A binder for this site on a cupin from unclassified Chloroflexota faces a mixed chemical problem: aromatic and aliphatic side chains, which shed water readily, lie among acidic ones, which are costly to bury without a partner. The binder here is a nanobody, numbered sequentially along its chain, as is the target. All structures and outcomes described are computed predictions, and real binding may differ.

Target sequence: MGSIVMRDFSRPDDVYEFVHGRSLVVRVSEAEEVWRSELEPGWNWDEDLEPYAEGATSCPMTHREYVVSGQIRYLTDEGTEVVGAPGDFLFISPGHRAWVVGDETCVLIDW

Starting nanobody: EVQLVESGGGLVQAGGSLRLSCVASGITLPLFAMAWYRQPPGNERDWVATILLRMLFYADSVKGRFTVSRDNAKNTLYLQMNSLEPEDTATYYCWDARRKIWGQGTLVTVSS

In silico complex, binder last:
């Protein structure tokens, strides 16, 4: 027997608010969740996250990420830099920083 | 009023494990950025681990031995401590970095 779980980000399980945006979380099982981040112009690691990261200079997570709208720039600790734009799928290893580029809100889906 | 209450401390032999809990009460927003600190006897409070959104950060001295986690449904922060060493002896404090609130602490004593 297969099953289908359908979720809607208008009814999130958690909402985390930053200075320059928010992230919405929906859970599809106890082990599976999907994030929708709505990151406003000016969002960046140094202002929105680093104050809480206890001196950490980069994100330690792996991301599987789809860019819905806007643009986001990633820089890895090793110096690789890319700009994600609508329609791009990004697989990003630990050790990176990011910031929204341009004057549009960047919307990302991460799983 | 917002409060953080730690529990789960105690006496344990070196090599042992403990799981600490920190229950947040009086909050209306999910736990965004939470950390564990520890204060060894006669020393200053040192950072141990942070959970920020789903990002996990650890002090070098605890990497691979300690795991921080969170259950927002229970407003609870956890610290799983494995392979404990006498140098881990300290009072452990929960810290809410966004609200800038400390818990009261729970004592962990690791005997050799």
């Amino acid at each position: 027997m297969g099953s289908i779980v359908m979720r809607d980000f208008s009814r999130p399980d958690d909402v985390y608010e930053f200075v320059h945006g928010r992230s919405l979380v929906v859970r599809v099982s106890e082990a599976e969740e999907v994030w929708r981040s709505e990151l406003e112009p000016g969002w960046n690691w140094d202002e929105d996250l680093e104050p809480y990261a206890e001196g950490a200079t980069s994100c330690p997570m792996t991301h599987r990420e789809y860019v819905v709208s806007g643009q986001i720039r990633y820089l890895t600790d090793e110096g690789t830099e890319v700009v994600g734009a609508p329609g791009d799928f990004l697989f990003i290893s630990p050790g990176h920083r990011a910031w929204v580029v341009g004057d549009e809100t960047c919307v990302l889906i991460d799983w | 009023e917002v409060q953080l209450v730690e529990s789960g401390g105690g006496l344990v032999q070196a090599g042992g494990s403990l799981r600490l809990s920190c229950v947040a009460s009086g909050i209306t927003l999910p736990l965004f950025a939470m950390a564990w600190y520890r204060q060894p006897p006669g020393n200053e409070r040192d950072w141990v681990a942070t959970i920020l959104l789903r990002m996990l950060f650890y002090a070098d001295s605890v990497k691979g031995r300690f795991t921080v986690s969170r259950d927002n449904a229970k407003n609870t922060l956890y610290l799983q401590m494995n392979s404990l060493e006498p140098e881990d002896t300290a009072t452990y404090y929960c810290w809410d970095a966004r609200r800038k609130i400390w818990g009261q602490g729970t004592l962990v004593t690791v005997s050799s």

Each step mutates the nanobody and compares it with the parent sequence, the best design up to that point. CDR1, CDR2 and CDR3 are its binding loops.

Is the variant with Thr50 to Tyr and Arg54 to Tyr predicted to strengthen or weaken binding? In CDR2, Thr50 grazes target Tyr52 and Glu54, while Arg54 rests on target Trp35 and Met61.

Result: Predicted to weaken it greatly. No reliable pose emerges. The rings may crowd the interface, but neither can be blamed individually.

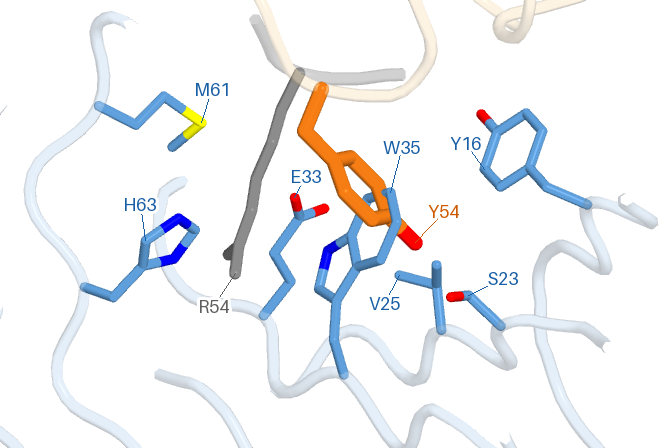
Arg54 to Tyr, laid onto the parent's pose near target Trp35 and Met61, with the old side chain gray, the new one orange and target residues blue. Throughout, dashed lines are the polar contacts of just the one model drawn; the text counts only contacts that most of the models share.

Could Leu29 to Asn with Arg99 to Asn weaken the predicted interaction? Neither Leu29 in CDR1 nor Arg99 in CDR3 touches the target consistently.

Result: Unlikely; it should strengthen it, and this becomes the parent sequence. Neither asparagine makes a steady contact, so the contacts leave the gain unexplained.

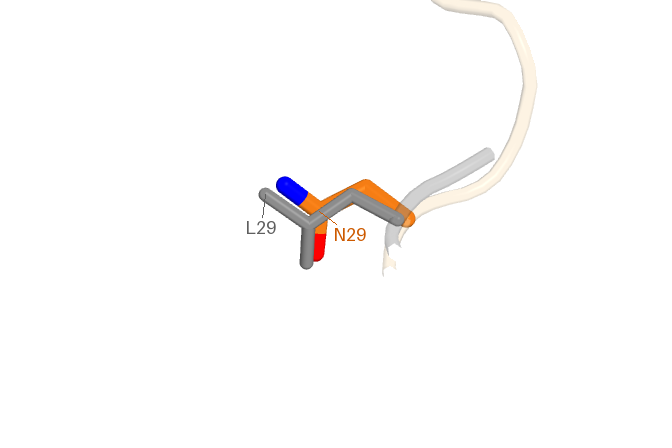
Leu29 to Asn, with no target residue close enough to be drawn.

Is this binder predicted to be improved by Pro30 to Ala and Ala97 to Lys? Pro30 in CDR1 lies against target Asp14 and Tyr16; Ala97 in CDR3 only brushes target Tyr52.

Result: It appears so, and both mutations are carried forward. Ala30 keeps the Tyr16 contact, while Lys97 lies along Tyr52 and forms a salt bridge with target Glu54. Binder Thr50 replaces Tyr37 as a hydrogen-bond partner of that glutamate, and binder Arg54 gains a salt bridge with target Asp110. Charge pairing plausibly helps, though neither mutation is tested alone.

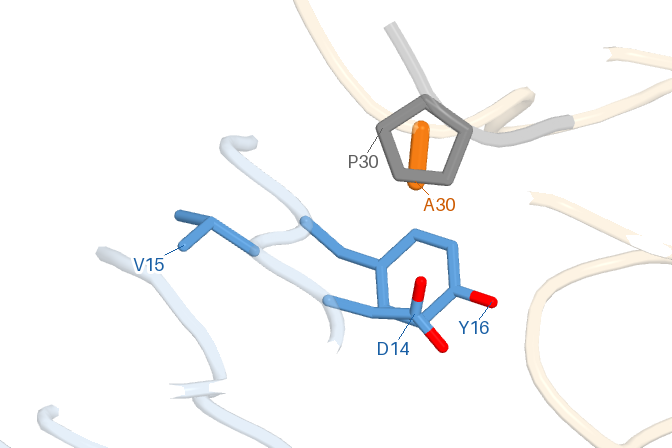
Pro30 to Ala beside target Asp14, Val15 and Tyr16.

After Leu31 to Tyr and Phe32 to Tyr, is the target predicted to be bound more or less avidly? In CDR1, Leu31 skims target Tyr16, and Phe32 nestles among target Tyr16, Phe18 and Tyr52.

Result: Less avidly, it seems. Tyr31 remains peripheral, while Tyr32 keeps the aromatic contacts and adds a hydrogen bond to the backbone of target Asp48. The contacts do not explain the loss, and an extra hydrogen bond evidently guarantees nothing.

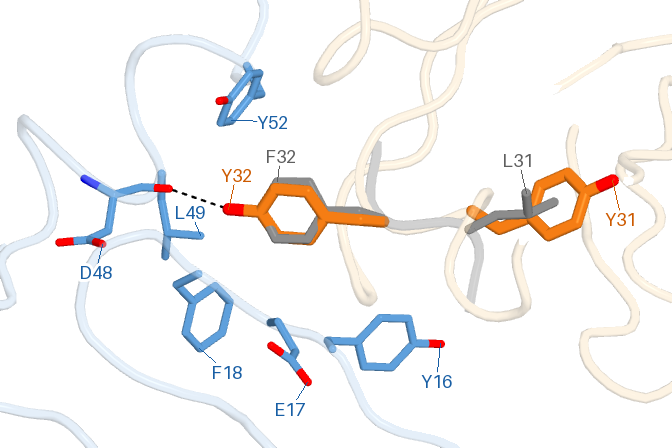
Leu31 to Tyr and Phe32 to Tyr near target Tyr16, Phe18, Asp48 and Tyr52.

Are Leu52 to Asn and Met55 to Tyr predicted to strengthen or weaken binding? In CDR2, Leu52 contacts target Leu49, Tyr52 and Ala53, and Met55 contacts target Trp45, Pro60 and Met61.

Result: Predicted to weaken it severely, with no dependable pose. Both patches are largely nonpolar, so a polar amide and a stiff ring could each fit badly.

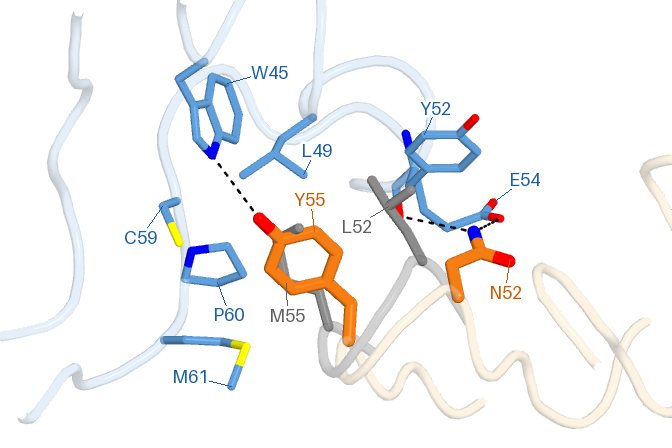
Leu52 to Asn and Met55 to Tyr near target Trp45, Leu49, Tyr52 and Met61.

Could Arg54 to Tyr alone weaken the modelled interaction? The arginine lies over target Trp35 and Met61 and pairs with target Asp110.

Result: Yes, it likely weakens it. Tyrosine keeps the packing but loses the salt bridge, suggesting that the charge matters. The milder loss than in the first step hints that Thr50 to Tyr contributed there, although the parent differed.

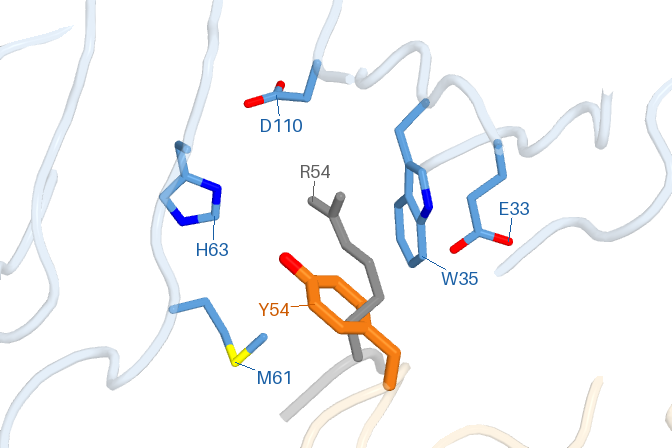
Arg54 to Tyr among target Trp35, Met61 and Asp110.

Is predicted binding improved by Phe57 to Asn? This CDR2 ring covers target Ala53, Glu54, Ala56 and Pro60.

Result: It appears not; binding worsens sharply. Asn57 holds no lasting contact, and new packing by binder Leu53 and Arg98 fails to compensate. This loop of the target probably needs a broad hydrophobic cover, which a short amide cannot supply.

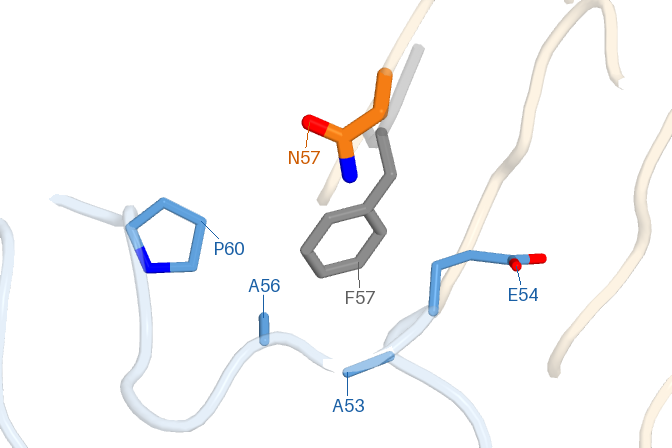
Phe57 to Asn by target Ala53, Glu54, Ala56 and Pro60.

After Asn29 to Asp and Ala33 to Lys, does the modelled nanobody bind more or less avidly? In CDR1, Asn29 now lightly touches target Val15 and Glu17, and Ala33 sits against target Tyr52.

Result: Far less avidly, it seems. Asp29 has no steady contact. Lys33 forms a salt bridge with target Glu50, but binder Phe32 loses target Tyr52 and binder Leu52 loses target Ala53. The long lysine may disrupt close packing, and the aspartate may be repelled by Glu17.

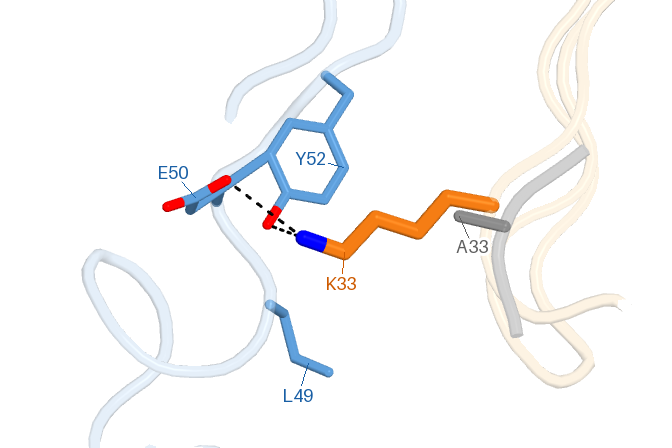
Ala33 to Lys near target Leu49, Glu50 and Tyr52.

Are Leu31 to Arg and Arg54 to Gly expected to strengthen or weaken binding? Leu31 grazes target Tyr16, whereas Arg54 engages target Trp35, Met61 and Asp110.

Result: Expected to weaken it. Arg31 stays marginal, and Gly54 only brushes Met61. Losing both the packing and the charge at position 54 is a likely cause, though Arg31 may contribute.

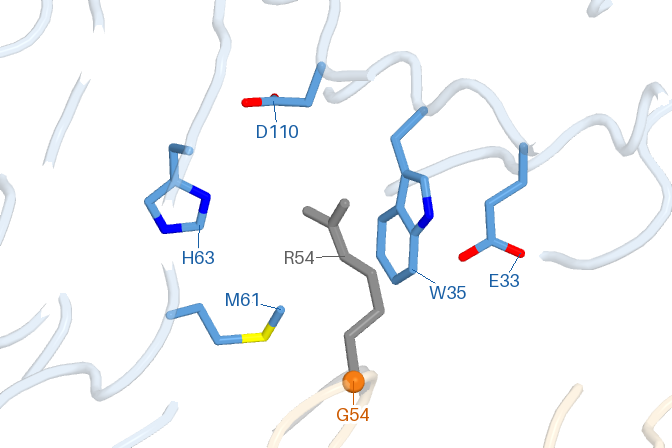
Arg54 to Gly near target Trp35, Met61 and Asp110.

Could Met55 to Tyr on its own weaken the predicted interaction? The methionine fits against target Trp45, Pro60 and Met61.

Result: Yes, it likely does. Tyr55 meets target Cys59, Met61 and His63, giving up Trp45 and Pro60. A flexible chain seems to suit this hollow better than a ring. The larger loss when Leu52 to Asn accompanied it suggests that Leu52 matters too.

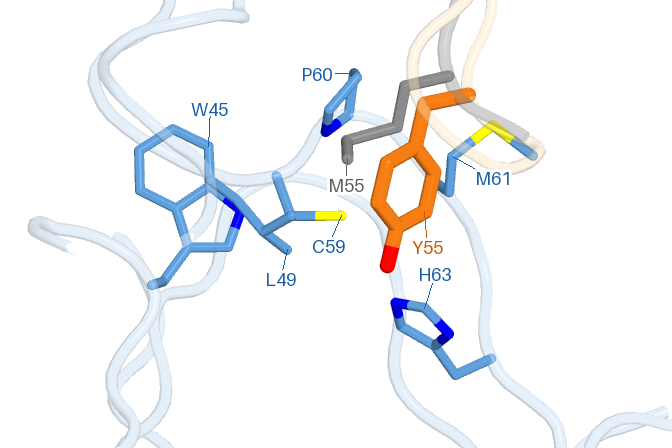
Met55 to Tyr among target Trp45, Cys59, Pro60, Met61 and His63.

Do Phe32 to Asp and Lys97 to Leu improve the binder's predicted hold? Phe32 sits among target Tyr16, Phe18 and Tyr52; Lys97 contacts target Tyr52 and Glu54.

Result: It appears not; binding worsens drastically, and no credible pose remains. An acid is probably costly among these rings, and leucine cannot form a salt bridge.

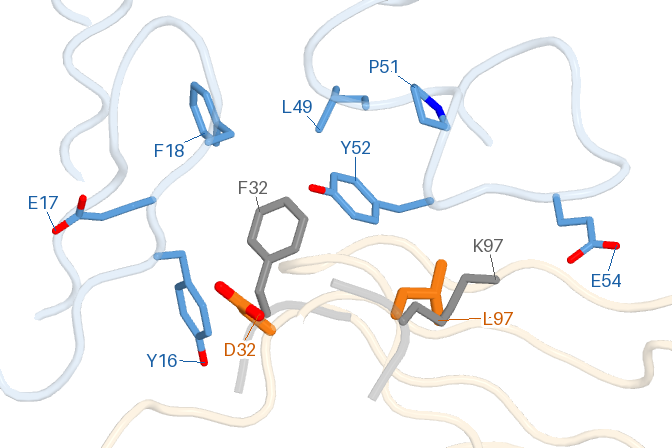
Phe32 to Asp and Lys97 to Leu near target Tyr16, Phe18, Tyr52 and Glu54.

After Arg54 to Asn and Lys97 to Ser, is binding predicted to be more or less avid? Arg54 pairs with target Asp110 and Lys97 with target Glu54, and each also lies against an aromatic ring.

Result: Less avid, it seems. Asn54 still touches target Trp35 and Ser97 target Tyr52, but both salt bridges vanish, and binder Tyr37 takes back the hydrogen bond to Glu54 from Thr50. Short neutral groups appear to be poor substitutes for these long cations.

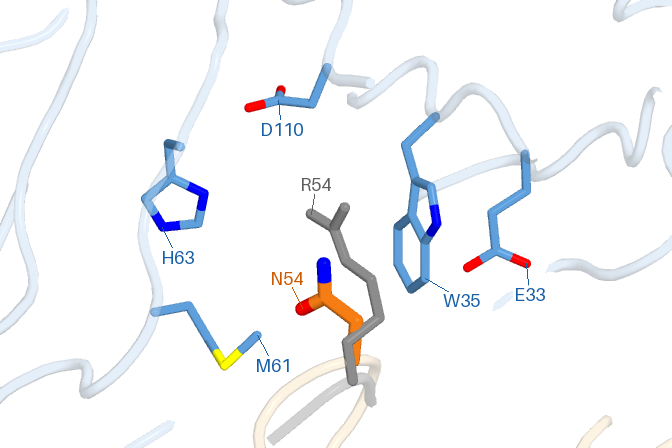
Arg54 to Asn near target Trp35, Met61 and Asp110.

Are Ala30 to Trp and Phe57 to Lys predicted to strengthen or weaken binding? Ala30 touches target Tyr16, and Phe57 spans target Ala53, Glu54, Ala56 and Pro60.

Result: Predicted to weaken it greatly, leaving no trustworthy pose. Removing the Phe57 ring was already costly alone, so the effect of the bulky Trp30 remains unknown.

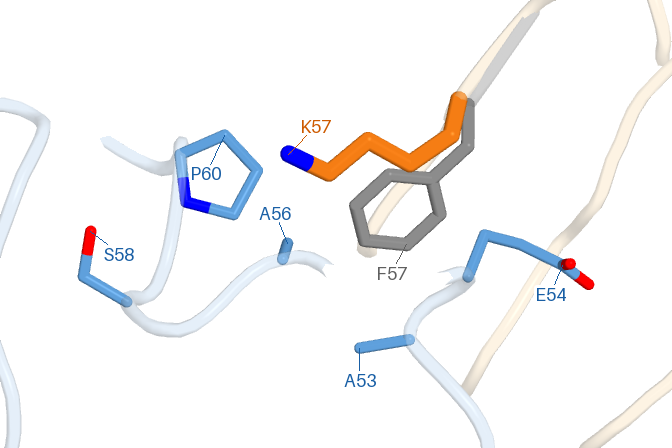
Phe57 to Lys, laid onto the parent's pose near target Ala53, Glu54, Ala56 and Pro60.

Could Phe32 to Tyr with Leu53 to Glu weaken the modelled interaction? Phe32 meets target Tyr16, Phe18 and Tyr52, while Leu53 in CDR2 bridges target Tyr16 and Trp35.

Result: Unlikely; it should stay similar, and the parent sequence is retained. Tyr32 keeps Tyr16 and Phe18, Glu53 keeps Trp35, and binder Arg98 picks up Tyr52. Both mutations may be tolerable, or their effects may cancel. This hints that Tyr31 contributed to the earlier loss with Tyr32.

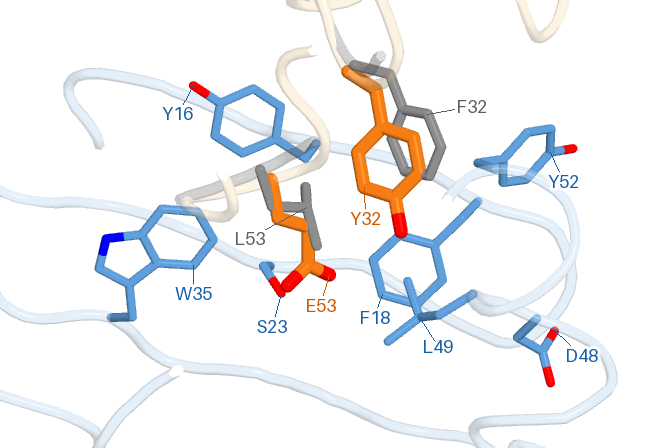
Phe32 to Tyr and Leu53 to Glu near target Tyr16, Phe18, Trp35 and Tyr52.

Is this binder expected to be improved by Met55 to Trp and Phe57 to Val? The two residues share target Pro60, with Met55 also reaching target Trp45 and Met61, and Phe57 target Ala53, Glu54 and Ala56.

Result: It appears not; predicted binding worsens. Trp55 contacts Ala53, Pro60 and Met61 but misses Trp45, and Val57 only skims Glu54. Hydrophobicity alone seems insufficient without the matching shape.

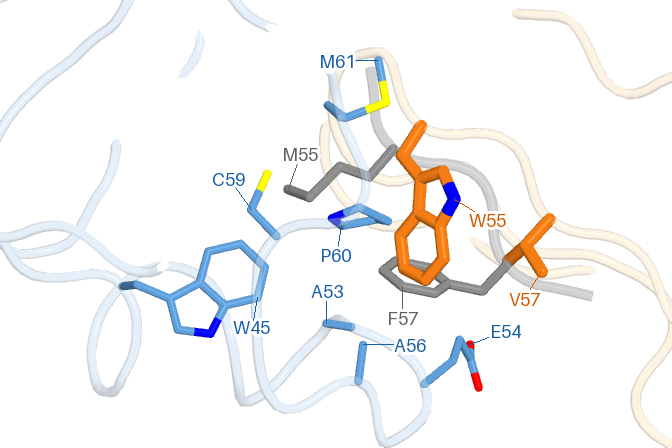
Met55 to Trp and Phe57 to Val near target Trp45, Ala53, Glu54, Pro60 and Met61.

After Leu53 to Ile and Lys97 to Leu, does the modelled binder hold more or less avidly? Leu53 rests on target Tyr16 and Trp35; Lys97 on target Tyr52 and Glu54.

Result: Less avidly, it seems. Ile53 adds target Phe18 and Leu97 keeps Tyr52, but the Glu54 salt bridge disappears, as does that between binder Arg54 and target Asp110. Lost charge pairing probably outweighs the extra packing.

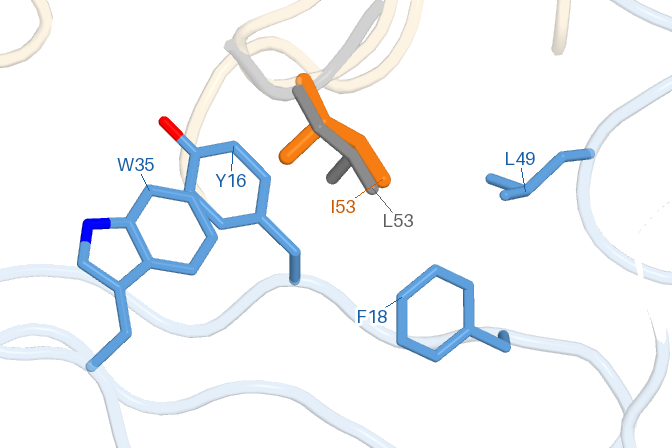
Leu53 to Ile among target Tyr16, Phe18, Trp35 and Leu49.

Is the Thr50 to Trp variant predicted to strengthen or weaken binding? Thr50 sits against target Glu54 and hydrogen-bonds to it.

Result: Predicted to weaken it greatly. Trp50 touches target Ala53, Glu54 and Ala56 but loses the hydrogen bond. Binder Trp47 loses Glu54, and binder Phe57 loses both Ala53 and Glu54. The ring apparently crowds out its neighbours, as tyrosine may have done here.

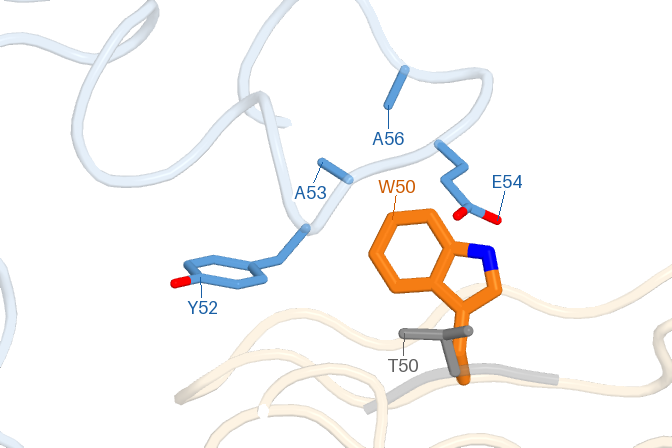
Thr50 to Trp against target Tyr52, Ala53, Glu54 and Ala56.

Could Arg98 to Gln weaken the predicted interaction? This CDR3 arginine hydrogen-bonds to the backbone of target Glu17.

Result: Unlikely; it should strengthen it, and the variant becomes the parent sequence. Gln98 only brushes target Glu17 and Tyr52, while binder Asn29 settles onto target Val15. The shorter side chain may let CDR1 seat more closely, though the contacts give only a hint.

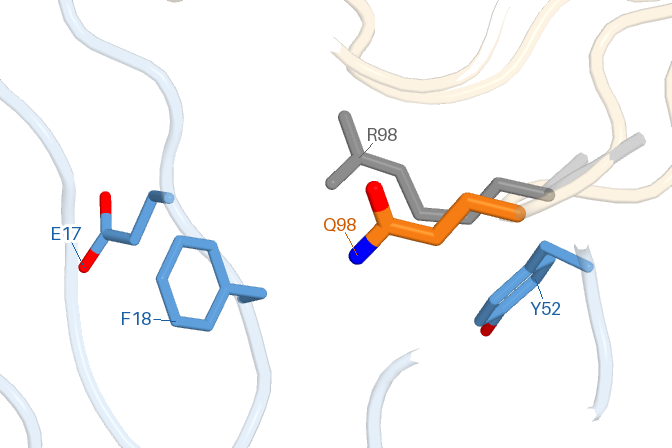
Arg98 to Gln near target Glu17, Phe18 and Tyr52.

Is predicted binding improved by Leu31 to Arg and Leu53 to Tyr? Leu31 grazes target Tyr16, and Leu53 lies between target Tyr16 and Trp35.

Result: It appears not; binding worsens. Arg31 stays peripheral, and Tyr53 adds target Phe18 and Leu49, so the contacts offer no clear explanation. Every variant replacing Leu31 fares worse, but always alongside another mutation.

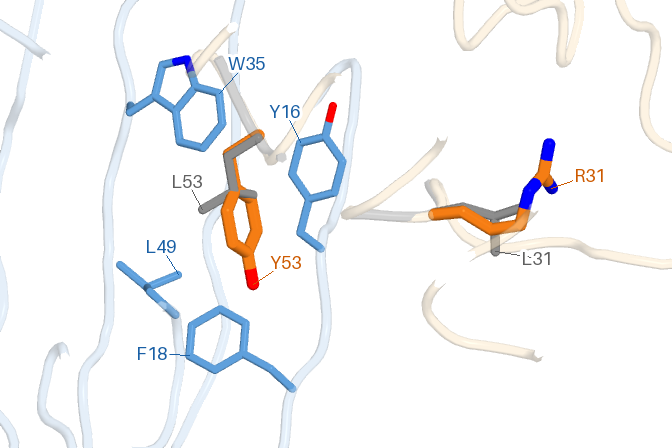
Leu31 to Arg and Leu53 to Tyr near target Tyr16, Phe18, Trp35 and Leu49.

The best design overall carries Leu29 to Asn, Pro30 to Ala, Ala97 to Lys, Arg98 to Gln and Arg99 to Asn. It is predicted to bind far better than the starting nanobody, through a confidently modelled interface.

Final nanobody: EVQLVESGGGLVQAGGSLRLSCVASGITNALFAMAWYRQPPGNERDWVATILLRMLFYADSVKGRFTVSRDNAKNTLYLQMNSLEPEDTATYYCWDKQNKIWGQGTLVTVSS

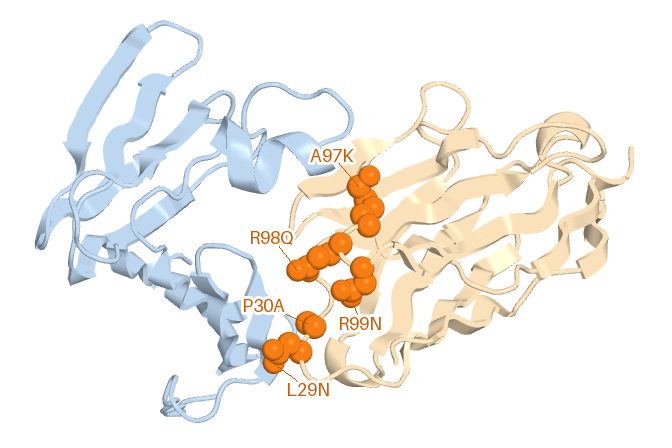
The final complex, with the target pale blue, the binder pale orange and side chains that differ from the start as orange spheres.

Against this target, the predictions favor fitted hydrophobic packing supported by well-placed positive charges. The binder does best with an aromatic ring at 32 among target Tyr16, Phe18 and Tyr52, leucine at 52 against target Tyr52 and Ala53, flexible methionine at 55 by target Trp45 and Met61, and phenylalanine at 57 over target Ala53 and Glu54. Arg54 suits target Trp35 and Asp110, while Lys97 and the small, polar Thr50 suit target Glu54. At the edge, Asn29 and Ala30 hydrogen-bond to target Glu17 and the backbone of target Val15 respectively, and glutamine is preferred to arginine at 98.

The predictions disfavor rings at 50 or 55, loss of the ring at 57, and loss of the charge at 54. Less certainly, since these mutations come only in pairs, they argue against neutralizing Lys97, placing an acid at 32, enlarging Ala33, making Leu52 polar or replacing Leu31. A new contact seems to help only when the surrounding fit survives.